# Reshaping a minibinder against a Dermacoccus 8-oxo-dGTP diphosphatase

The surface this binder covered on the Dermacoccus 8-oxo-dGTP diphosphatase was a patchwork of loops and strands, with hydrophobic side chains scattered among charged ones. The binder was a 65-residue miniprotein with three helices. All structures and effects on binding here were computed by a prediction model, and none was measured.

Target: MTSATPLETCLVLVTRTSDGADEVLLGRKLRGFGRSRVVAPGGKIDAGESAQEAAARELEEETGLRAQTLAPAGVLDFRFSHDALTQDMRAHVFIASDALGAVQDSDEIAGRWVRQDEIPYVEMWPDARHWMPRALAGTLRRALFVYGADGVTLERFEL

Starting binder: MSPLEKIRAIRKRLKELFEYGDLETFGEELLKIQKEFLEVIKGLSPEEREKQIKEFRDQRGELMF

This is the structural model for those sequences.
Amino acid sequence: MTSATPLETCLVLVTRTSDGADEVLLGRKLRGFGRSRVVAPGGKIDAGESAQEAAARELEEETGLRAQTLAPAGVLDFRFSHDALTQDMRAHVFIASDALGAVQDSDEIAGRWVRQDEIPYVEMWPDARHWMPRALAGTLRRALFVYGADGVTLERFEL
Amino acid sequence: MSPLEKIRAIRKRLKELFEYGDLETFGEELLKIQKEFLEVIKGLSPEEREKQIKEFRDQRGELMF
Repeated sequence: MTSATPLETCLVLVTRTSDGADEVLLGRKLRGFGRSRVVAPGGKIDAGESAQEAAARELEEETGLRAQTLAPAGVLDFRFSHDALTQDMRAHVFIASDALGAVQDSDEIAGRWVRQDEIPYVEMWPDARHWMPRALAGTLRRALFVYGADGVTLERFEL
Repeated sequence: MSPLEKIRAIRKRLKELFEYGDLETFGEELLKIQKEFLEVIKGLSPEEREKQIKEFRDQRGELMF
């Protein structure tokens, strides 16, 4: 059995400065797993795609924005307890500070600009409060998050 | 029901949980589904059990997105 390979995914932190406030694009997930949580744009990396290509594609599909650059901003490893029933996940985090276009709602996410000092971590997955400030500050390299078998309880983490 | 029929029903419940489940009860319901799945697969040959575990894992990964 060859079950050691994680599900490869991406996340995009789209940032801007508006009227002196630093903002990030977040939104409520509209369908599927994690529905009703606040998330950043992202998704699976498709076969034959780089992480950067997937990030650009997911961003445009979910928000209508087109990244001009995507700066690597860290790697997140997710473990879902040590059982055989849950595939591990890896997320490649990118910063897009120069995206073009206007945010459009999609079937996946209703995106809104949020001040970086007002990020609603209580409405996000419990890992976000640990890695997102570091990614936005450019100091995240790699982090590990271990969730329980229930898929929602963060049991431990290593930054 | 046969074990495979039970597994198909469990996987339908898993899909419904991921698509429509309430945030407050999601974790408890997922644990129930997983426990039922693990019990059903005990009755399978080692080869079929491994296949069913892989398919369940793949489905879970698909449902995350």

Residues belong to the binder unless marked as the target's.

1. Versus the starting design, the Y20->M, L38->I mutant was probably an equally good binder. In helix 1, Y20 had made a backbone hydrogen bond to target R35, which methionine only grazed. In helix 2, isoleucine lay against target L85 as leucine had, one hydrophobe standing in for another. Neither mutation was kept.

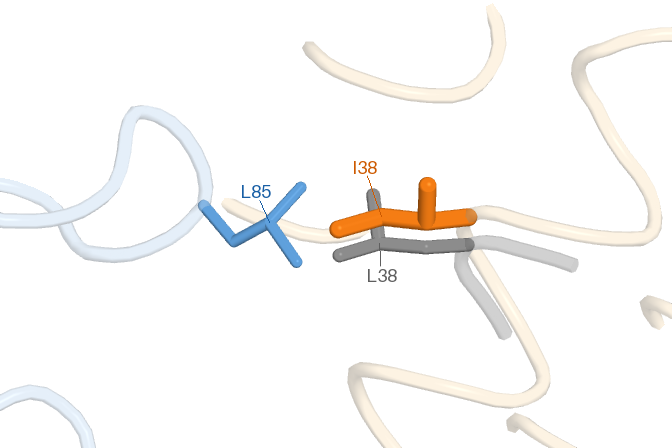
L38->I beside target L85, with the old side chain gray, the new one orange and the target's residues blue. Here and below, any dashes link polar atoms that lie close in one sampled model; the text goes by what most predictions agree on, which may be fewer bonds.

2. Predicted binding after L31->Y and G61->D was far weaker, and both were dropped. L31 in helix 2 had rested against target A149 and D150, while G61 in helix 3 had brushed target L7 and Q87. The mutant could not be placed on the target with confidence. Added bulk or charge may have been the trouble, but there were no reliable contacts to say which.

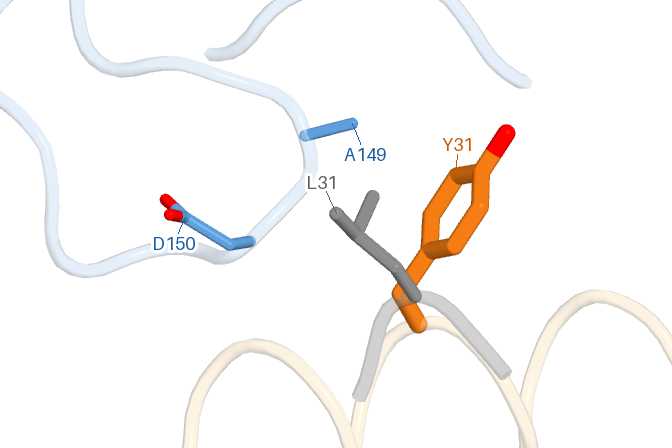
L31->Y with target A149 and D150.

3. The computed verdict on L31->A with F56->L was that binding worsened, so the starting design stayed. Alanine, presumably too short, lost leucine's hold on target A149 and D150. In helix 3, L56 still touched target L85, as phenylalanine had. R60 gained a salt bridge to target D83, while R57 came away from target A84. Either smaller side chain could have contributed to the decline.

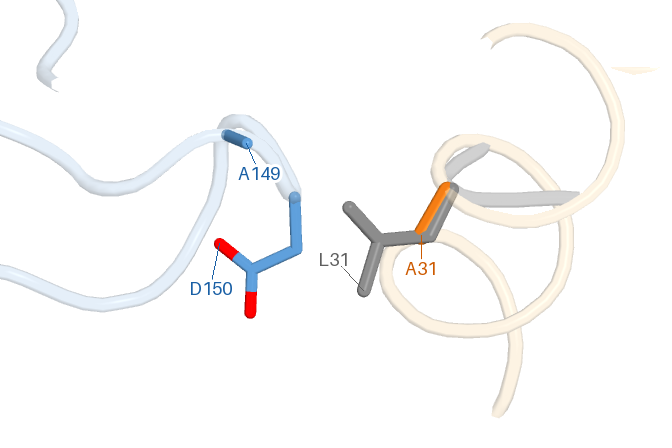
L31->A with target A149 and D150.

4. The L38->R, G61->S mutant was a keeper, predicted to bind better, and became the best design so far. Arginine preserved leucine's contact with target L85 and brought a positive charge to a loop that also carries target D83. Serine made a hydrogen bond to target Q87, which glycine had hardly reached. That bond was a plausible source of the gain, though neither mutation was tested alone.

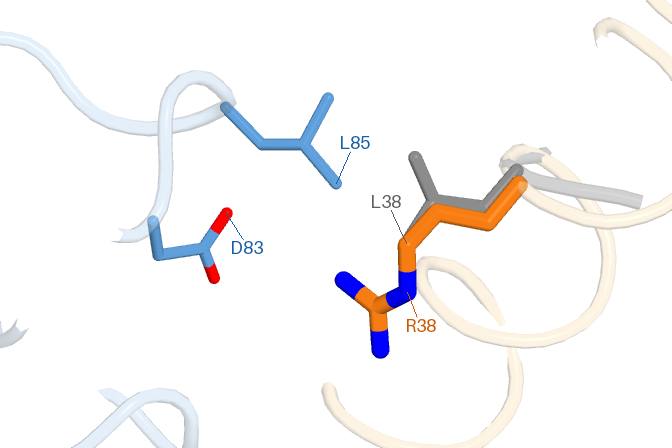
L38->R with target D83 and L85.

5. As for F26->I with F37->W, both in helix 2, the binder ended up with far worse predicted binding, and the pair was discarded. F26 had spanned target F33 and V152, whereas isoleucine reached only the first. Tryptophan kept position 37 against target L85. F18 lost its backbone hydrogen bond to target F33 while L63 gained one, and L30 left target D150. This suggested that the changes in shape had reseated the binder.

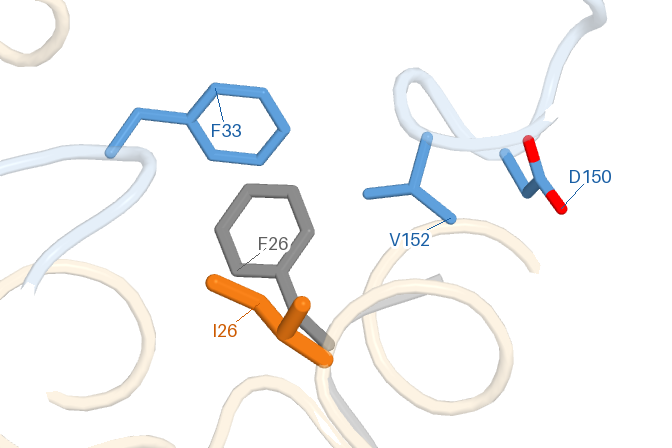
F26->I with target F33, D150 and V152.

6. For the L30->Y, Q34->K mutant, predicted affinity was higher than for the best design so far, and both helix 2 mutations were carried forward. Tyrosine retained leucine's contact with target D150 and added a hydrogen bond to target T86. Lysine, like glutamine, lay against target L85 and hydrogen-bonded to the backbone of target A149, but it also formed a salt bridge with target D83. Each kept the old contacts and added a polar one, so the credit could not be divided.

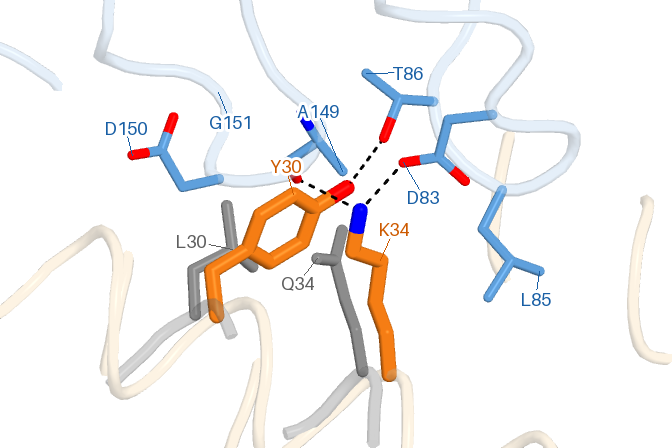
Q34->K and L30->Y with target D83, L85, T86, A149, D150 and G151.

7. Versus the best design so far, the L31->H, R38->Y mutant was probably the weaker binder, and it was set aside. Histidine found no stable contact where leucine had met target A149 and D150. Tyrosine settled against target L85, which arginine was by then only skimming, but it removed a positive charge. Every replacement of L31 had now fared poorly, although always alongside a second mutation.

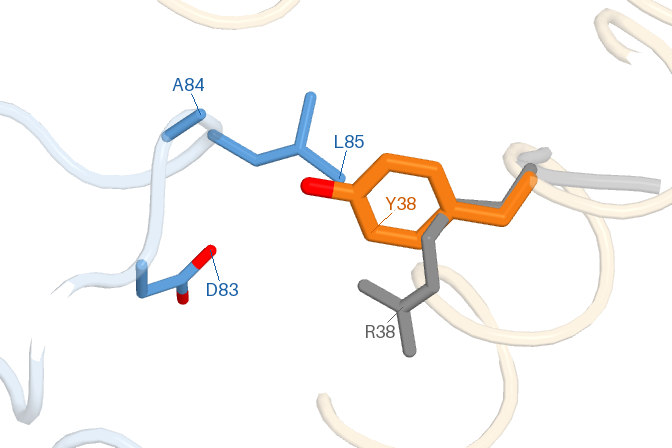
R38->Y with target D83, A84 and L85.

8. Modelled binding after F26->R was weaker, so phenylalanine stayed. Arginine touched target F33 and R35 and hydrogen-bonded to both their backbones, but it gave up target V152 and put its charge close to the like charge of target R35. Elsewhere, L63 gained a backbone bond to target F33 and F65 reached target M89. The extra contacts apparently could not make up for repulsion and the loss of an aromatic ring between two hydrophobes.

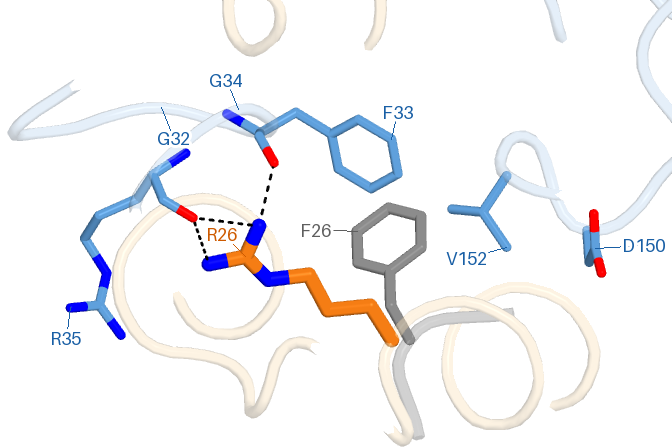
F26->R with target G32, F33, G34, R35, D150 and V152.

9. The verdict on R60->T in helix 3 was improved predicted binding, making this mutant the best design so far. Arginine had leaned on target T86, while threonine hydrogen-bonded to the backbone of target Q87. S61 and E62 both gained backbone hydrogen bonds to target K44. In exchange, E62 lost its salt bridge to that lysine, S61 traded its hydrogen bond with target Q87 for simple packing, and F65 left target L7. The shorter side chain may have let the end of the helix sit more snugly.

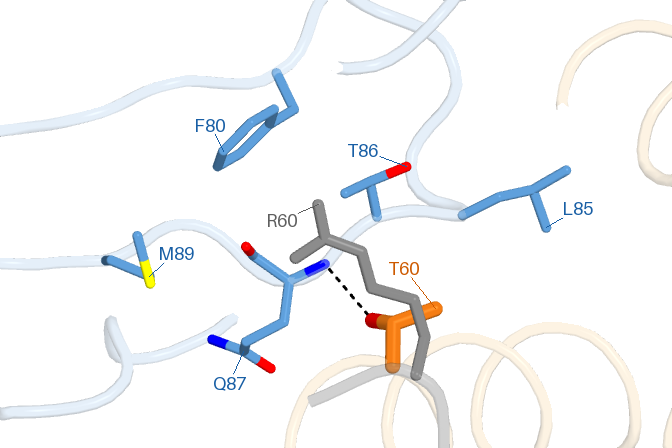
R60->T with target F80, L85, T86, Q87 and M89.

10. The F26->Y, F65->T mutant was one to drop, predicted to bind far worse. Tyrosine kept phenylalanine's contacts with target F33 and V152. At the binder's C-terminus, F65 had covered target T9, G43 and K44, but threonine touched only the lysine. T60 switched its hydrogen bond from target Q87 to target L85, and G21 and S61 lost their backbone bonds. Losing the terminal ring looked the likelier cause, though the added hydroxyl at position 26 could not be cleared.

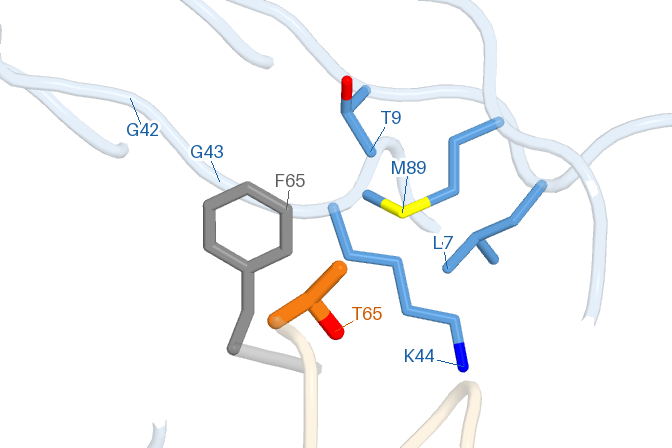
F65->T with target L7, T9, G42, G43, K44 and M89.

11. As for I53->L with R57->A, both in helix 3, the binder was expected to bind worse, and neither was retained. Position 53 met target L85 with either side chain. R57 had stretched along target L85, T86 and Q87 and hydrogen-bonded to the backbone of target A84, while alanine kept only the leucine contact. The backbone bonds from S61 and E62 to target K44 also vanished, hinting that the long arginine helped position the helix.

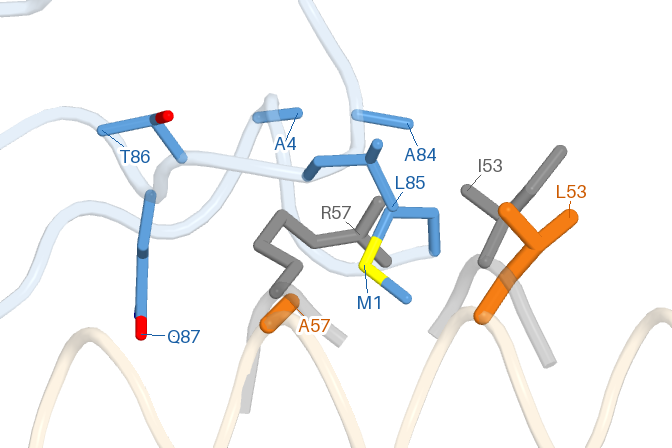
R57->A and I53->L with target M1, A4, A84, L85, T86 and Q87.

12. For the E19->M mutant, computed affinity was similar to that of the best design so far, which remained in place. Both side chains at this helix 1 position made only glancing contact with target G32 and R35. Charge seemed to matter little so far out on the rim.

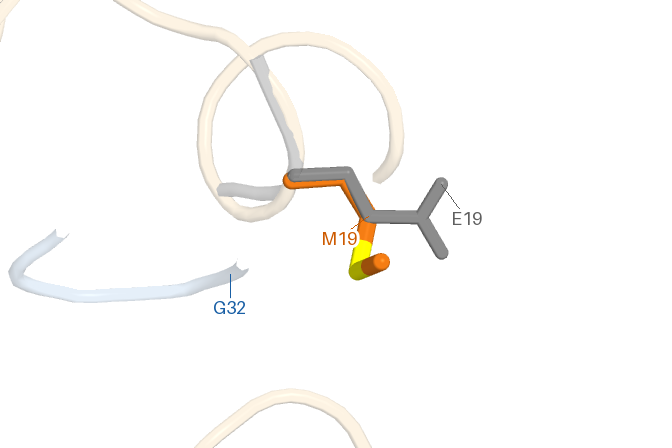
E19->M with target G32.

13. Versus the best design so far, the F26->P mutant was probably a far weaker binder, and it was rejected. Proline held neither target F33 nor target V152, and it may also have distorted helix 2, since it lacks the backbone NH that a helix uses for hydrogen bonding. The effects reached helix 3, where T60 lost its bond to target Q87 and S61 lost its bond to target K44.

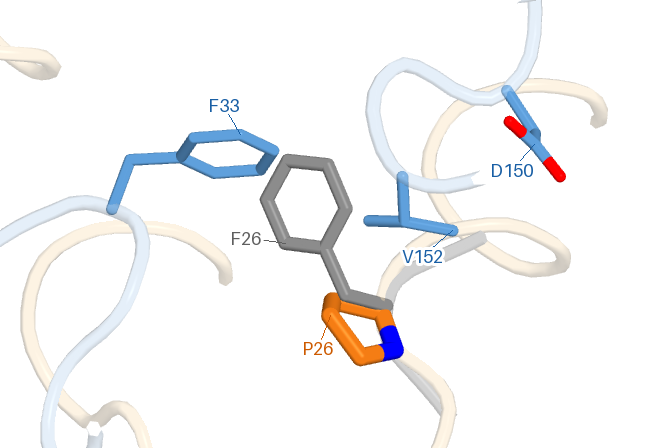
F26->P with target F33, D150 and V152.

14. Predicted binding after Y30->Q and F65->L was far weaker, and both were left behind. Glutamine hydrogen-bonded to the backbone of target D150, in place of tyrosine's packing there and its bond to target T86. Leucine touched target L7 and K44 but let go of target T9 and G43. F18, T60 and S61 lost hydrogen bonds involving the backbone as well. Two rings went at once, and either may have been important.

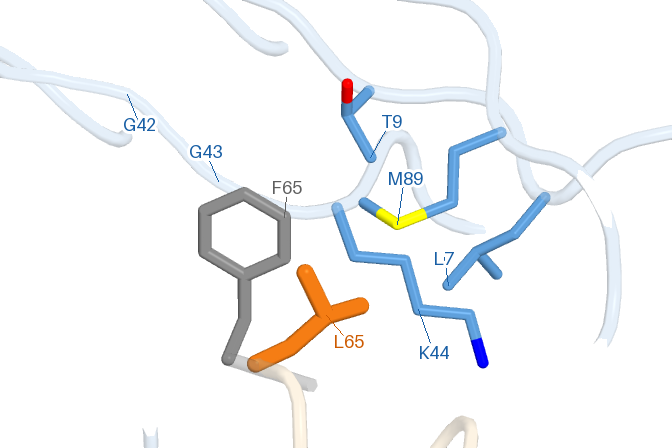
F65->L with target L7, T9, G42, G43, K44 and M89.

15. The modelled verdict on Y30->L with M64->F was that binding worsened greatly, so neither was adopted. Leucine still touched target D150 but could not hydrogen-bond to target T86. At the end of helix 3, M64 had nestled among target L7, F33, F80, Q87 and M89. Phenylalanine lost the target's L7 and Q87 and picked up its T86, and the hydrogen bonds made by positions 60 to 62 to the target's Q87 backbone and K44 disappeared. Leucine had been serviceable at position 30 earlier, so a rigid ring may have fitted the pocket poorly, though this was not isolated.

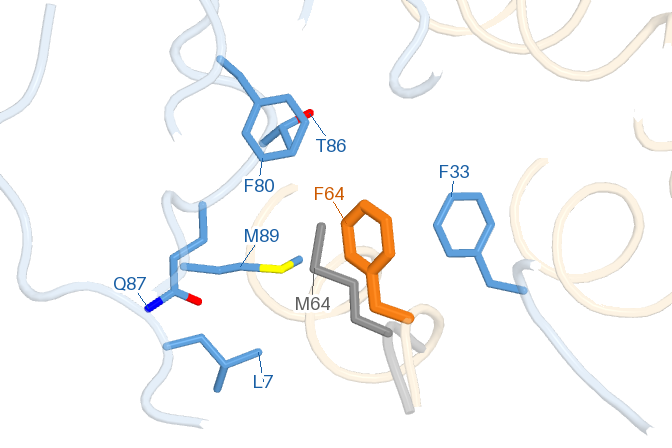
M64->F with target L7, F33, F80, T86, Q87 and M89.

16. The R8->K mutant brought no predicted gain or loss and was not kept. Neither side chain at this helix 1 position had a lasting contact with the target, and the swap preserved the charge.

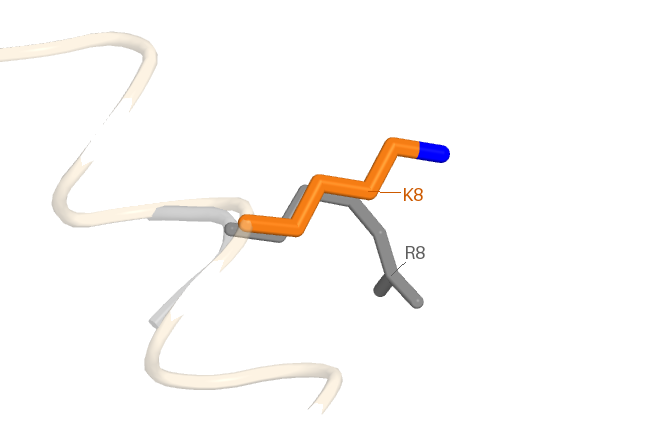
R8->K, with no target residue close enough to be drawn.

The best design overall was mutant 9, carrying L30->Y, Q34->K, L38->R, R60->T and G61->S. It was predicted to bind far better than the start, with a confidently modelled interface in which R38 joined K34 in a salt bridge to target D83.

Final binder: MSPLEKIRAIRKRLKELFEYGDLETFGEEYLKIKKEFREVIKGLSPEEREKQIKEFRDQTSELMF

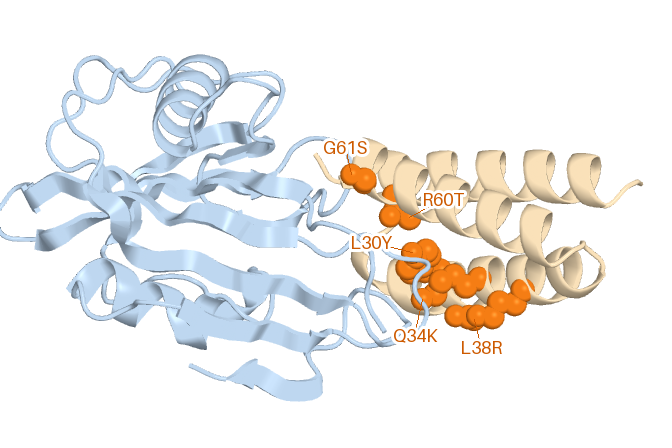
The final complex, with the target pale blue, the binder pale orange and the side chains that differ from the start as orange spheres.

## What this target wants from a binder

The predictions favored well-fitted hydrophobes: F26 across target F33 and V152, L31 against target A149 and D150, flexible M64 in the pocket lined by target F80 and M89, and F65 over target T9, G43 and K44. Of these, only F26 was tested on its own.

Along the target's D83 to Q87 loop, they favored a mix. F37, I53 and F56 surrounded target L85, positive K34 and R38 paired with target D83, Y30 offered a hydroxyl to target T86, and long R57 lay along the loop. Small polar residues at 60 and 61 went with hydrogen bonds to target Q87 and K44, and R60->T was the one gain traced to a single mutation. Helix 1 contributed largely through its backbone, and positions 8 and 19 tolerated the swaps tried.

The predictions argued against proline at 26, and against a positive charge there beside target R35. Less directly, they also disfavored replacing L31, shortening R57 or F65, and putting a rigid ring at 64.